Fitting an antibody Fv to a C-type lysozyme inhibitor domain

This site asks a binder to cover exposed aromatic and aliphatic side chains while satisfying the lysines, carboxylates and loop backbone scattered among them. The target is a C-type lysozyme inhibitor domain-containing protein from Hyphomicrobiales, possibly a single domain of it. All structures and binding changes here are computed, and none has been checked by experiment.

Target: MEQEGKFLGLLNGALIWKADGRSILLSNGTESVLRLTPPTQEADVTIRVPGAESVDRQTVRYTCGDKTVDAEYINAGPVSIARLTIGDDFVVAANVLSGSGAKYAGGRYIWWAKGNEAMLYDLYRGTDADGIACVPAP

Starting Fv: VH: QVQLQESGPGLVAPSQSLSITCTVSGFSLTGSIVNWVRQPPGKGLEWLGMIWDKGIIYYNSALKSRLSISKDNSKSQVFLKMNSLHTDDTARYYCARDSIFDSIYWGQGTTLTVSS VL: DIVLTQSPASLSASVGETVTITCRASGNVFRGLAWYQQKQGKSPQLLVYYAYALQDGVPSRFSGSGSGTQYSLKINSLQPDDFGSYYCQHAYTTPDTFGGGTKLEIK

Folding the sequences together gives this model.
């Protein structure tokens, strides 16, 4: 909103533009007056699940020691996935075999949820490494 | 070669306390959920509680005031304590383990009789 | 708490028959459902976990299926050693709960 107003105001004069990395510099011929940077890159992915009547989504924020994890649990018929934001990292984890709770595997991580808690395991630390205990944030 | 073995007192008087030890081998308690389950004679199975890593413990809500679960990772042992025993606590008591990479494994169970 | 309702409560069948035991959950357990066999005087033996995963050493004539709130255990080509009691259990969330059991008797 506010940024759009500033952008539109600068377009009233004669403009020259030039690429600068991910940005475009607009100029009035003597100085650069505006830097245009595209939004952070992201993409949508659509997954169609045969036979699913609805999609259930729940997001839970966890405190995992010094980290914050946002888990979006997505359930559609027989399919269960979790979108995990782990500090600055992001993975999509698929539900896998478990004796108890729900285990999700994605990239280097195992996310094991049961009750109100979860354990975050980082497989780069080895299979004997302790997980990080995660509790719902207030 | 995952093994769990329960050991307990066998016979205890009412109002006394129970202590059962689950000794495990062939796996690490780190990365495991260990459950306690009991079965009264001729009846079904009742979950008592579980212990996970990092101090995560859950109890059957009806029994919570009388139960305590703890473990010692270095000894590969999990402990169940139950206070104020009633004759209705007569049952076979089992420990069962679930882990990050495995399925569920059960011990053979140990019988507790609560009787005068 | 999630209540598990098993049916039938008892079942008689002949050797060689195929039988199916069902377990209905009062809420979604997301395939966090296990099946156990228990013979008289013995501990429960895990047959199936995660609704369909066969425990090591369990014959392939046992199979589990289901999702959501409806689950089944199927035993093909029933053998004399298969009689006993069968229990379902959910371990998806806390507390874990068990079904009331199904007694399988061979005719």
């Amino acid at each position: 909103m506010e940024q759009e107003g500033k952008f539109l105001g600068l377009l009233n004069g004669a403009l020259i533009w030039k690429a600068d990395g991910r940005s475009i510099l607009l100029s009035n011929g003597t100085e650069s007056v505006l830097r245009l940077t595209p939004p952070t890159q992201e993409a949508d992915v659509t997954i169609r699940v045969p036979g699913a009547e609805s999609v259930d989504r729940q997001t839970v924020r966890y405190t995992c020691g010094d980290k914050t994890v946002d888990a979006e649990y997505i359930n559609a018929g027989p399919v269960s996935i979790a979108r995990l934001t782990i500090g600055d990292d992001f993975v999509v984890a698929a539900n896998v075999l478990s004796g108890s709770g729900a285990k999700y595997a994605g990239g280097r991580y195992i996310w094991w949820a049961k009750g109100n808690e979860a354990m975050l395991y980082d497989l780069y630390r080895g299979t004997d490494a302790d997980g990080i205990a995660c509790v719902p944030a207030p | 070669q995952v093994q769990l073995q329960e050991s307990g007192p066998g016979l205890v008087a009412p109002s006394q306390s129970l202590s059962i030890t689950c000794t495990v081998s062939g796996f690490s308690l780190t990365g495991s959920i260990v459950n306690w389950v009991r079965q009264p004679p001729g009846k079904g199975l009742e979950w008592l509680g579980m212990i996970w890593d990092k101090g995560i413990i859950y109890y059957n809500s009806a029994l919570k005031s009388r139960l305590s679960i703890s473990k010692d990772n270095s000894k590969s042992q999990v402990f169940l304590k139950m206070n104020s025993l009633h004759t209705d606590d007569t049952a076979r008591y089992y420990c069962a383990r679930d882990s990050i990479f495995d399925s569920i494994y059960w011990g053979q169970g140990t019988t507790l009789t609560v009787s005068s | 708490d999630i209540v598990l309702t098993q049916s039938p409560a008892s079942l008689s069948a002949s050797v060689g028959e195929t039988v199916t035991i069902t377990c209905r959950a009062s809420g979604n357990v997301f395939r966090g459902l296990a099946w156990y066999q228990q013979k008289q005087g013995k501990s429960p033996q895990l047959l199936v976990y995660y609704a369909y995963a066969l425990q090591d050493g369990v014959p392939s004539r046992f199979s589990g299926s289901g999702s959501g709130t409806q689950y089944s255990l199927k035993i093909n080509s029933l053998q004399p050693d298969d009689f006993g009691s069968y229990y379902c259990q959910h371990a998806y969330t806390t507390p874990d709960t068990f079904g009331g059991g199904t007694k399988l008797e061979i005719k």

Numbering is sequential along each chain. Binder residues are labelled heavy or light, and unlabelled residues are the target's. Each mutant is compared with the parent, the best design up to that point.

Light F30→Y leaves predicted affinity essentially unchanged. Both rings rest against N75 from CDR-L1, and the hydroxyl adds a hydrogen bond to D56, perhaps worth little more than the bonds to water it replaces. The parent stays.

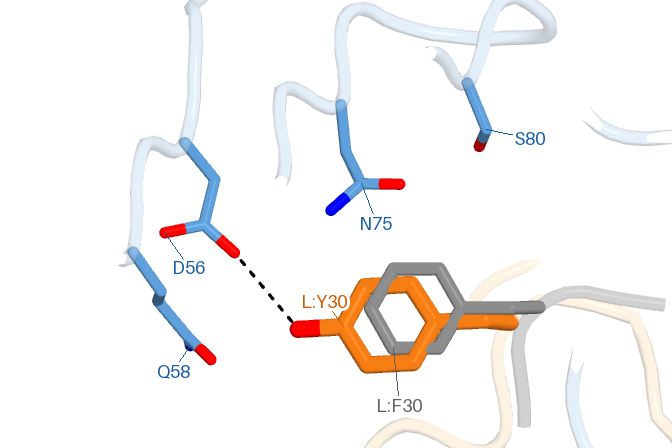
Light F30→Y near target D56 and N75, with the old side chain gray, the new one orange and target residues blue. The close-ups each come from a single predicted structure, whose polar contacts are dashed; the text goes by what most predictions agree on, which may be fewer bonds.

Heavy G31→I + heavy I100→V gives a predicted gain and becomes the parent. In CDR-H1, the glycine only grazes W112 and Y121, whereas isoleucine packs against Y121. In CDR-H3, the smaller valine keeps the backbone hydrogen bond to K103 and the contacts with I110, W112 and Y121. Heavy D53 loses its packing on M119. Better coverage of Y121 is a plausible cause, but neither mutation is tested alone.

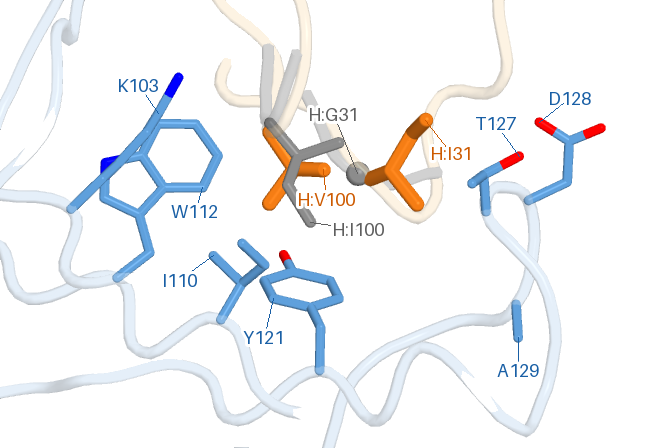
Heavy G31→I + heavy I100→V with target K103, I110, W112 and Y121.

Heavy K54→T brings a large predicted loss. This CDR-H2 lysine lies against M119 and A133 and forms a salt bridge with D130. Threonine has neither the reach nor the charge, which probably explains the loss, although the mutant cannot be placed reliably on the target.

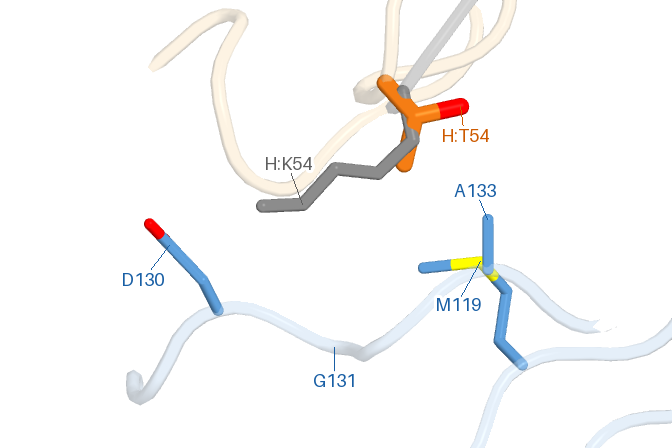
Heavy K54→T beside target M119, D130 and A133.

Heavy W52→L is expected to hurt badly. The CDR-H2 indole spans W112, K114, A118 and M119, and no trustworthy complex emerges without it. Leucine is hydrophobic too, but presumably too small to replace that broad, flat face.

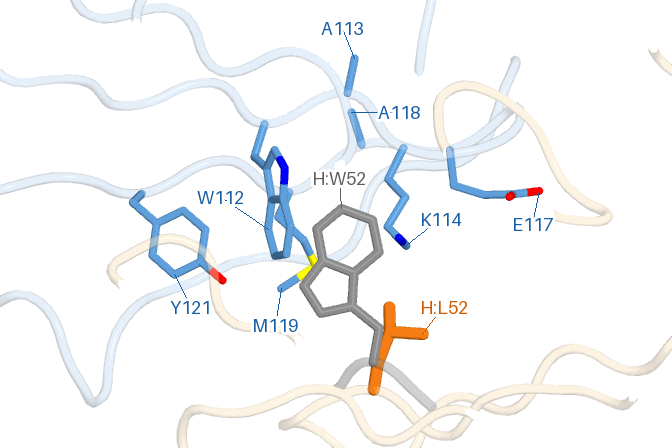
Heavy W52→L among target W112, K114, A118 and M119.

With heavy T30→S + heavy D53→S, predicted affinity decreases. Heavy S30 keeps the threonine's contact with D130 and adds a hydrogen bond to the D128 backbone. Heavy S53 removes a negative charge near D130 but scarcely reaches M119. Despite new contacts elsewhere, heavy K54 loses its salt bridge and heavy Y58 its bond to the N116 backbone, which may outweigh the relieved repulsion.

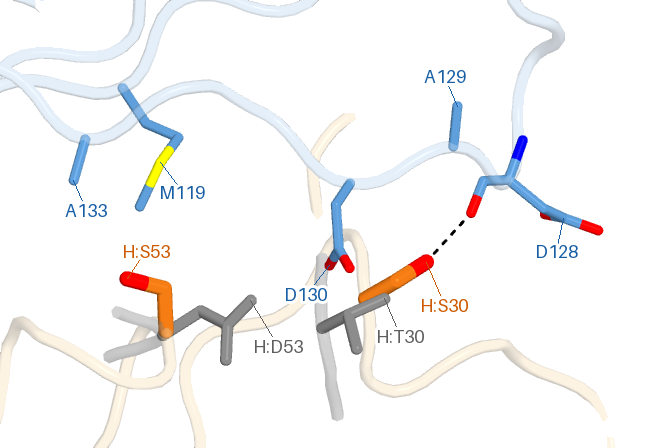
Heavy T30→S + heavy D53→S near target M119, D128 and D130.

Light D96→G is predicted to impair binding severely. The CDR-L3 aspartate pairs with K114, and the mutant's binding mode is uncertain. Glycine likely leaves that lysine partly buried without a countercharge, and may also loosen the loop.

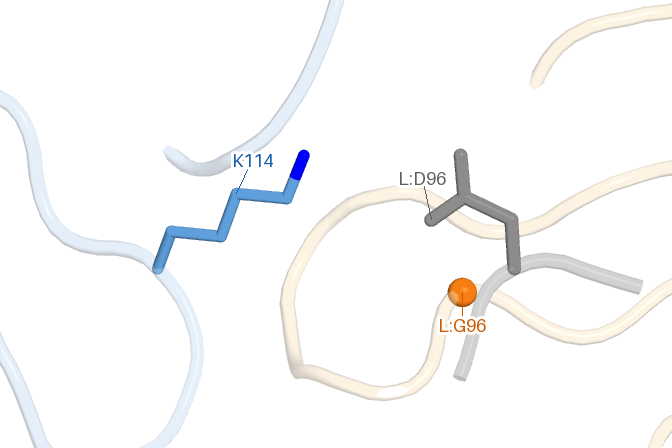
Light D96→G opposite target K114.

For heavy W52→I + light Y50→L, the result is a large predicted loss. The pair removes the indole and a CDR-L2 tyrosine that hydrogen-bonds to N95 and covers L97, and yields no dependable model. Given the leucine result at heavy 52, losing the tryptophan could suffice, so the light mutation's share is unknown.

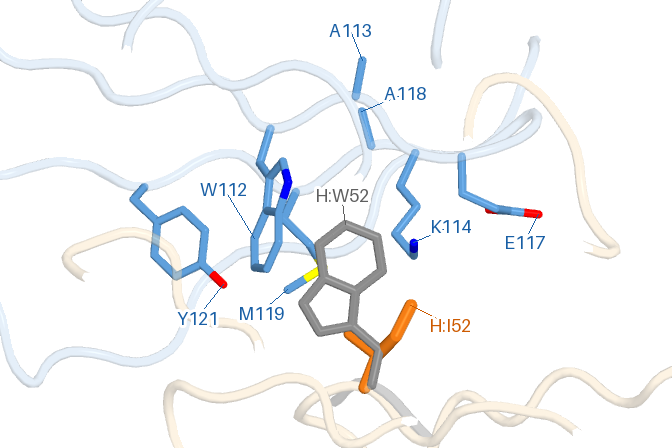
Heavy W52→I among target W112, K114, A118 and M119.

Heavy F101→Y is predicted to improve binding and is carried forward. Either ring packs against L123 and T127 from CDR-H3, so the contacts do not explain the gain. The hydroxyl may simply suit a partly solvated edge.

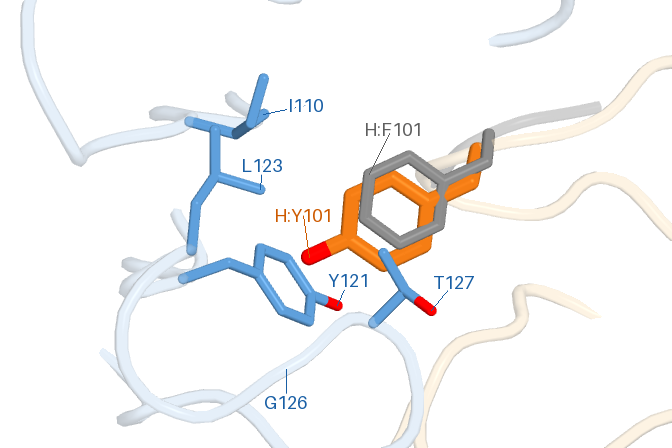
Heavy F101→Y against target L123 and T127.

Light G32→I + light A91→L makes no appreciable difference to predicted affinity. The isoleucine reaches S100 and G101 where glycine had no stable contact. The leucine keeps alanine's packing on S100 and backbone bond to G101, but loses the backbone bond to K114. Heavy D98 also loses its bond to G99, and light T94 its contact with K114. Gains and losses seem to cancel, and the parent stays.

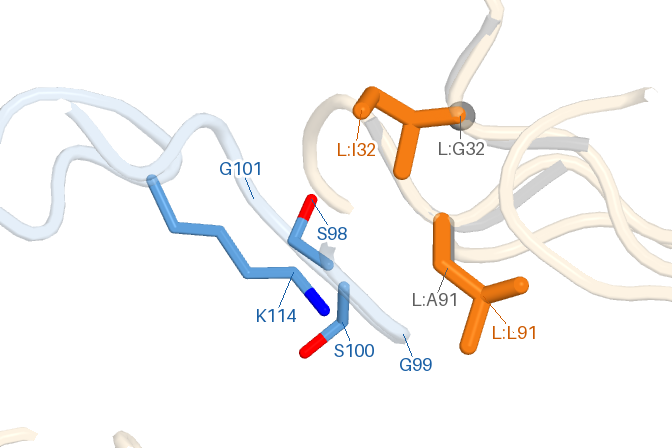
Light G32→I + light A91→L around target S100, G101 and K114.

Predicted affinity decreases sharply with heavy S99→V. The backbone hydrogen bond to K103 survives, so the contacts offer no explanation. A branched, nonpolar side chain may be poorly accommodated within CDR-H3.

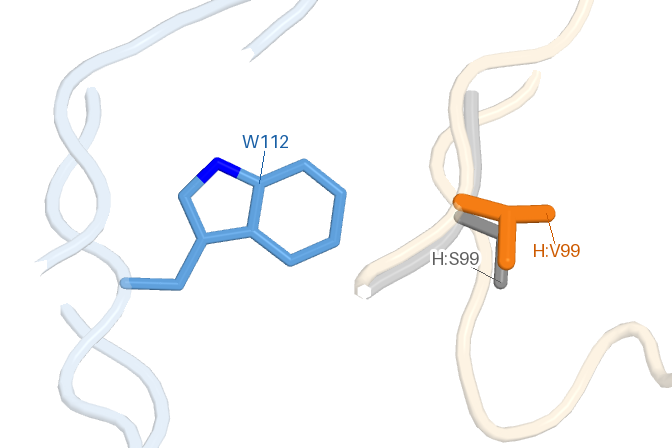
Heavy S99→V near target W112.

Heavy Y101→T is expected to hurt. Threonine gives up the packing on L123 and only brushes K103 and T127, and new contacts from heavy T30, heavy I31 and heavy W52 do not compensate. Since phenylalanine and tyrosine both reach L123, a ring appears to supply the necessary length.

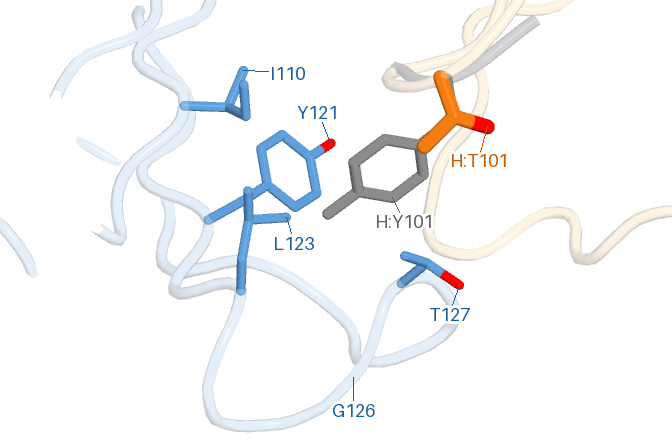
Heavy Y101→T near target L123 and T127.

Light Y50→D produces a predicted loss. Aspartate keeps the hydrogen bond and packing with N95, but the tyrosine's contact with L97 disappears, as does that of light Y52. Light R31 shifts its hydrogen bond from the P78 backbone to that of G77. Covering L97 probably matters, and a carboxylate is ill suited to it.

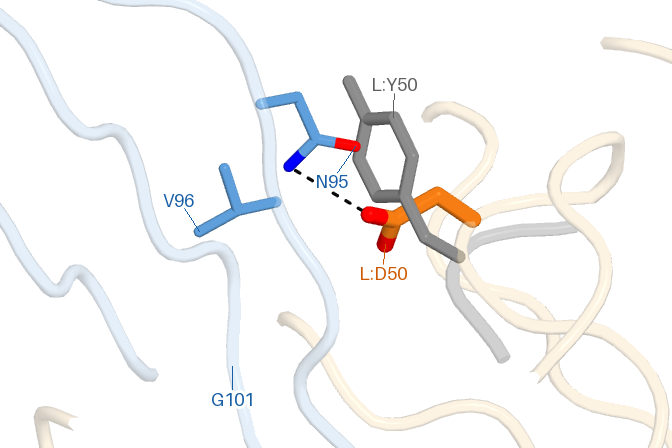
Light Y50→D near target N95 and V96, with the old binder laid onto the new pose.

Predicted affinity increases with heavy Y58→H, which becomes the parent. Histidine keeps the CDR-H2 hydrogen bond to E117 while giving up tyrosine's packing on it and the bond to the N116 backbone. Heavy T30 regains contact with D130. A compact, polar ring may suit the carboxylate better, though the contacts alone do not account for the gain.

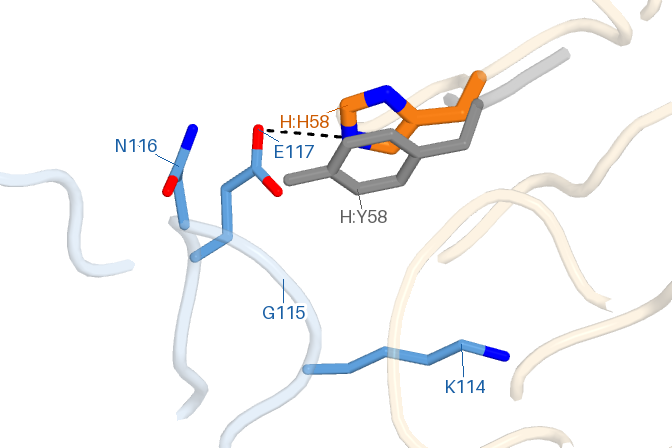
Heavy Y58→H beside target N116 and E117.

Heavy D53→S, now on its own, is predicted to impair binding. The repulsion with D130 goes, and serine again hardly meets M119. Heavy K54 loses both its salt bridge and its packing on M119, and heavy M50 leaves K114, despite added contacts with D128 and Y121. The aspartate may help hold the neighbouring lysine in position.

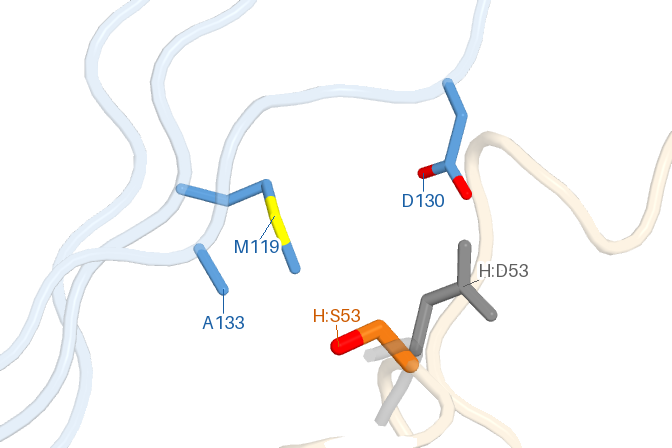
Heavy D53→S near target M119 and D130.

Heavy D53→W leads to a large predicted loss. The indole gains M119 and A133, but heavy K54 loses M119, heavy T30 loses D130 and heavy I31 loses Y121. Both small and bulky replacements thus disturb the lysine, suggesting that the aspartate organizes this corner despite its like charge.

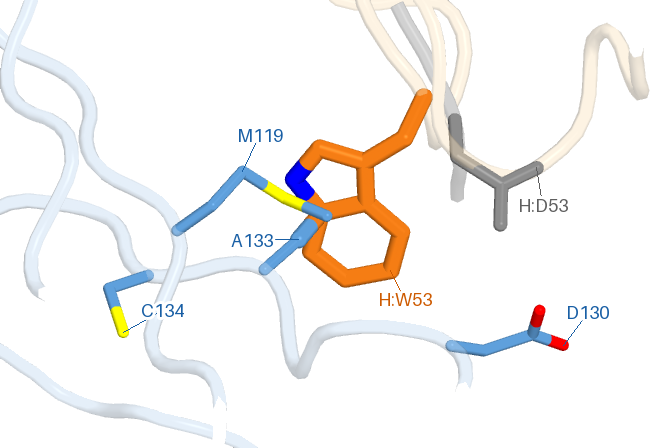
Heavy D53→W beside target M119, D130 and A133.

The best design carries heavy G31→I + heavy Y58→H + heavy I100→V + heavy F101→Y, with the light chain unchanged. It shows a large predicted gain over the start, and its interface is modelled with confidence.

Final Fv: VH: QVQLQESGPGLVAPSQSLSITCTVSGFSLTISIVNWVRQPPGKGLEWLGMIWDKGIIHYNSALKSRLSISKDNSKSQVFLKMNSLHTDDTARYYCARDSVYDSIYWGQGTTLTVSS VL: DIVLTQSPASLSASVGETVTITCRASGNVFRGLAWYQQKQGKSPQLLVYYAYALQDGVPSRFSGSGSGTQYSLKINSLQPDDFGSYYCQHAYTTPDTFGGGTKLEIK

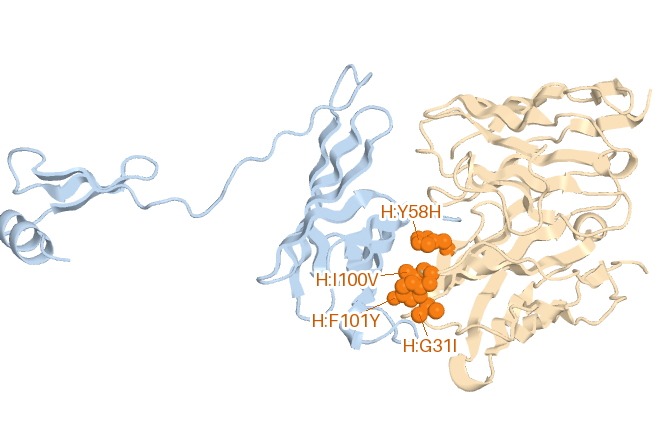
The whole final complex, with the target pale blue, the binder pale orange and side chains that differ from the start as orange spheres.

The predictions favor a broad aromatic at heavy 52 over W112 and M119, flanked by complementary charges: heavy K54 for D130 and light D96 for K114. They favor tyrosine at heavy 101 against L123, tyrosine at light 50 over N95 and L97, and histidine at heavy 58 for E117. Heavy I31 and heavy V100, supported only as a pair, provide aliphatic cover for Y121. Heavy D53 and heavy S99 are best retained. The predictions argue against shrinking the main aromatics, breaking either salt bridge, or adding bulk that displaces a neighbour's contacts.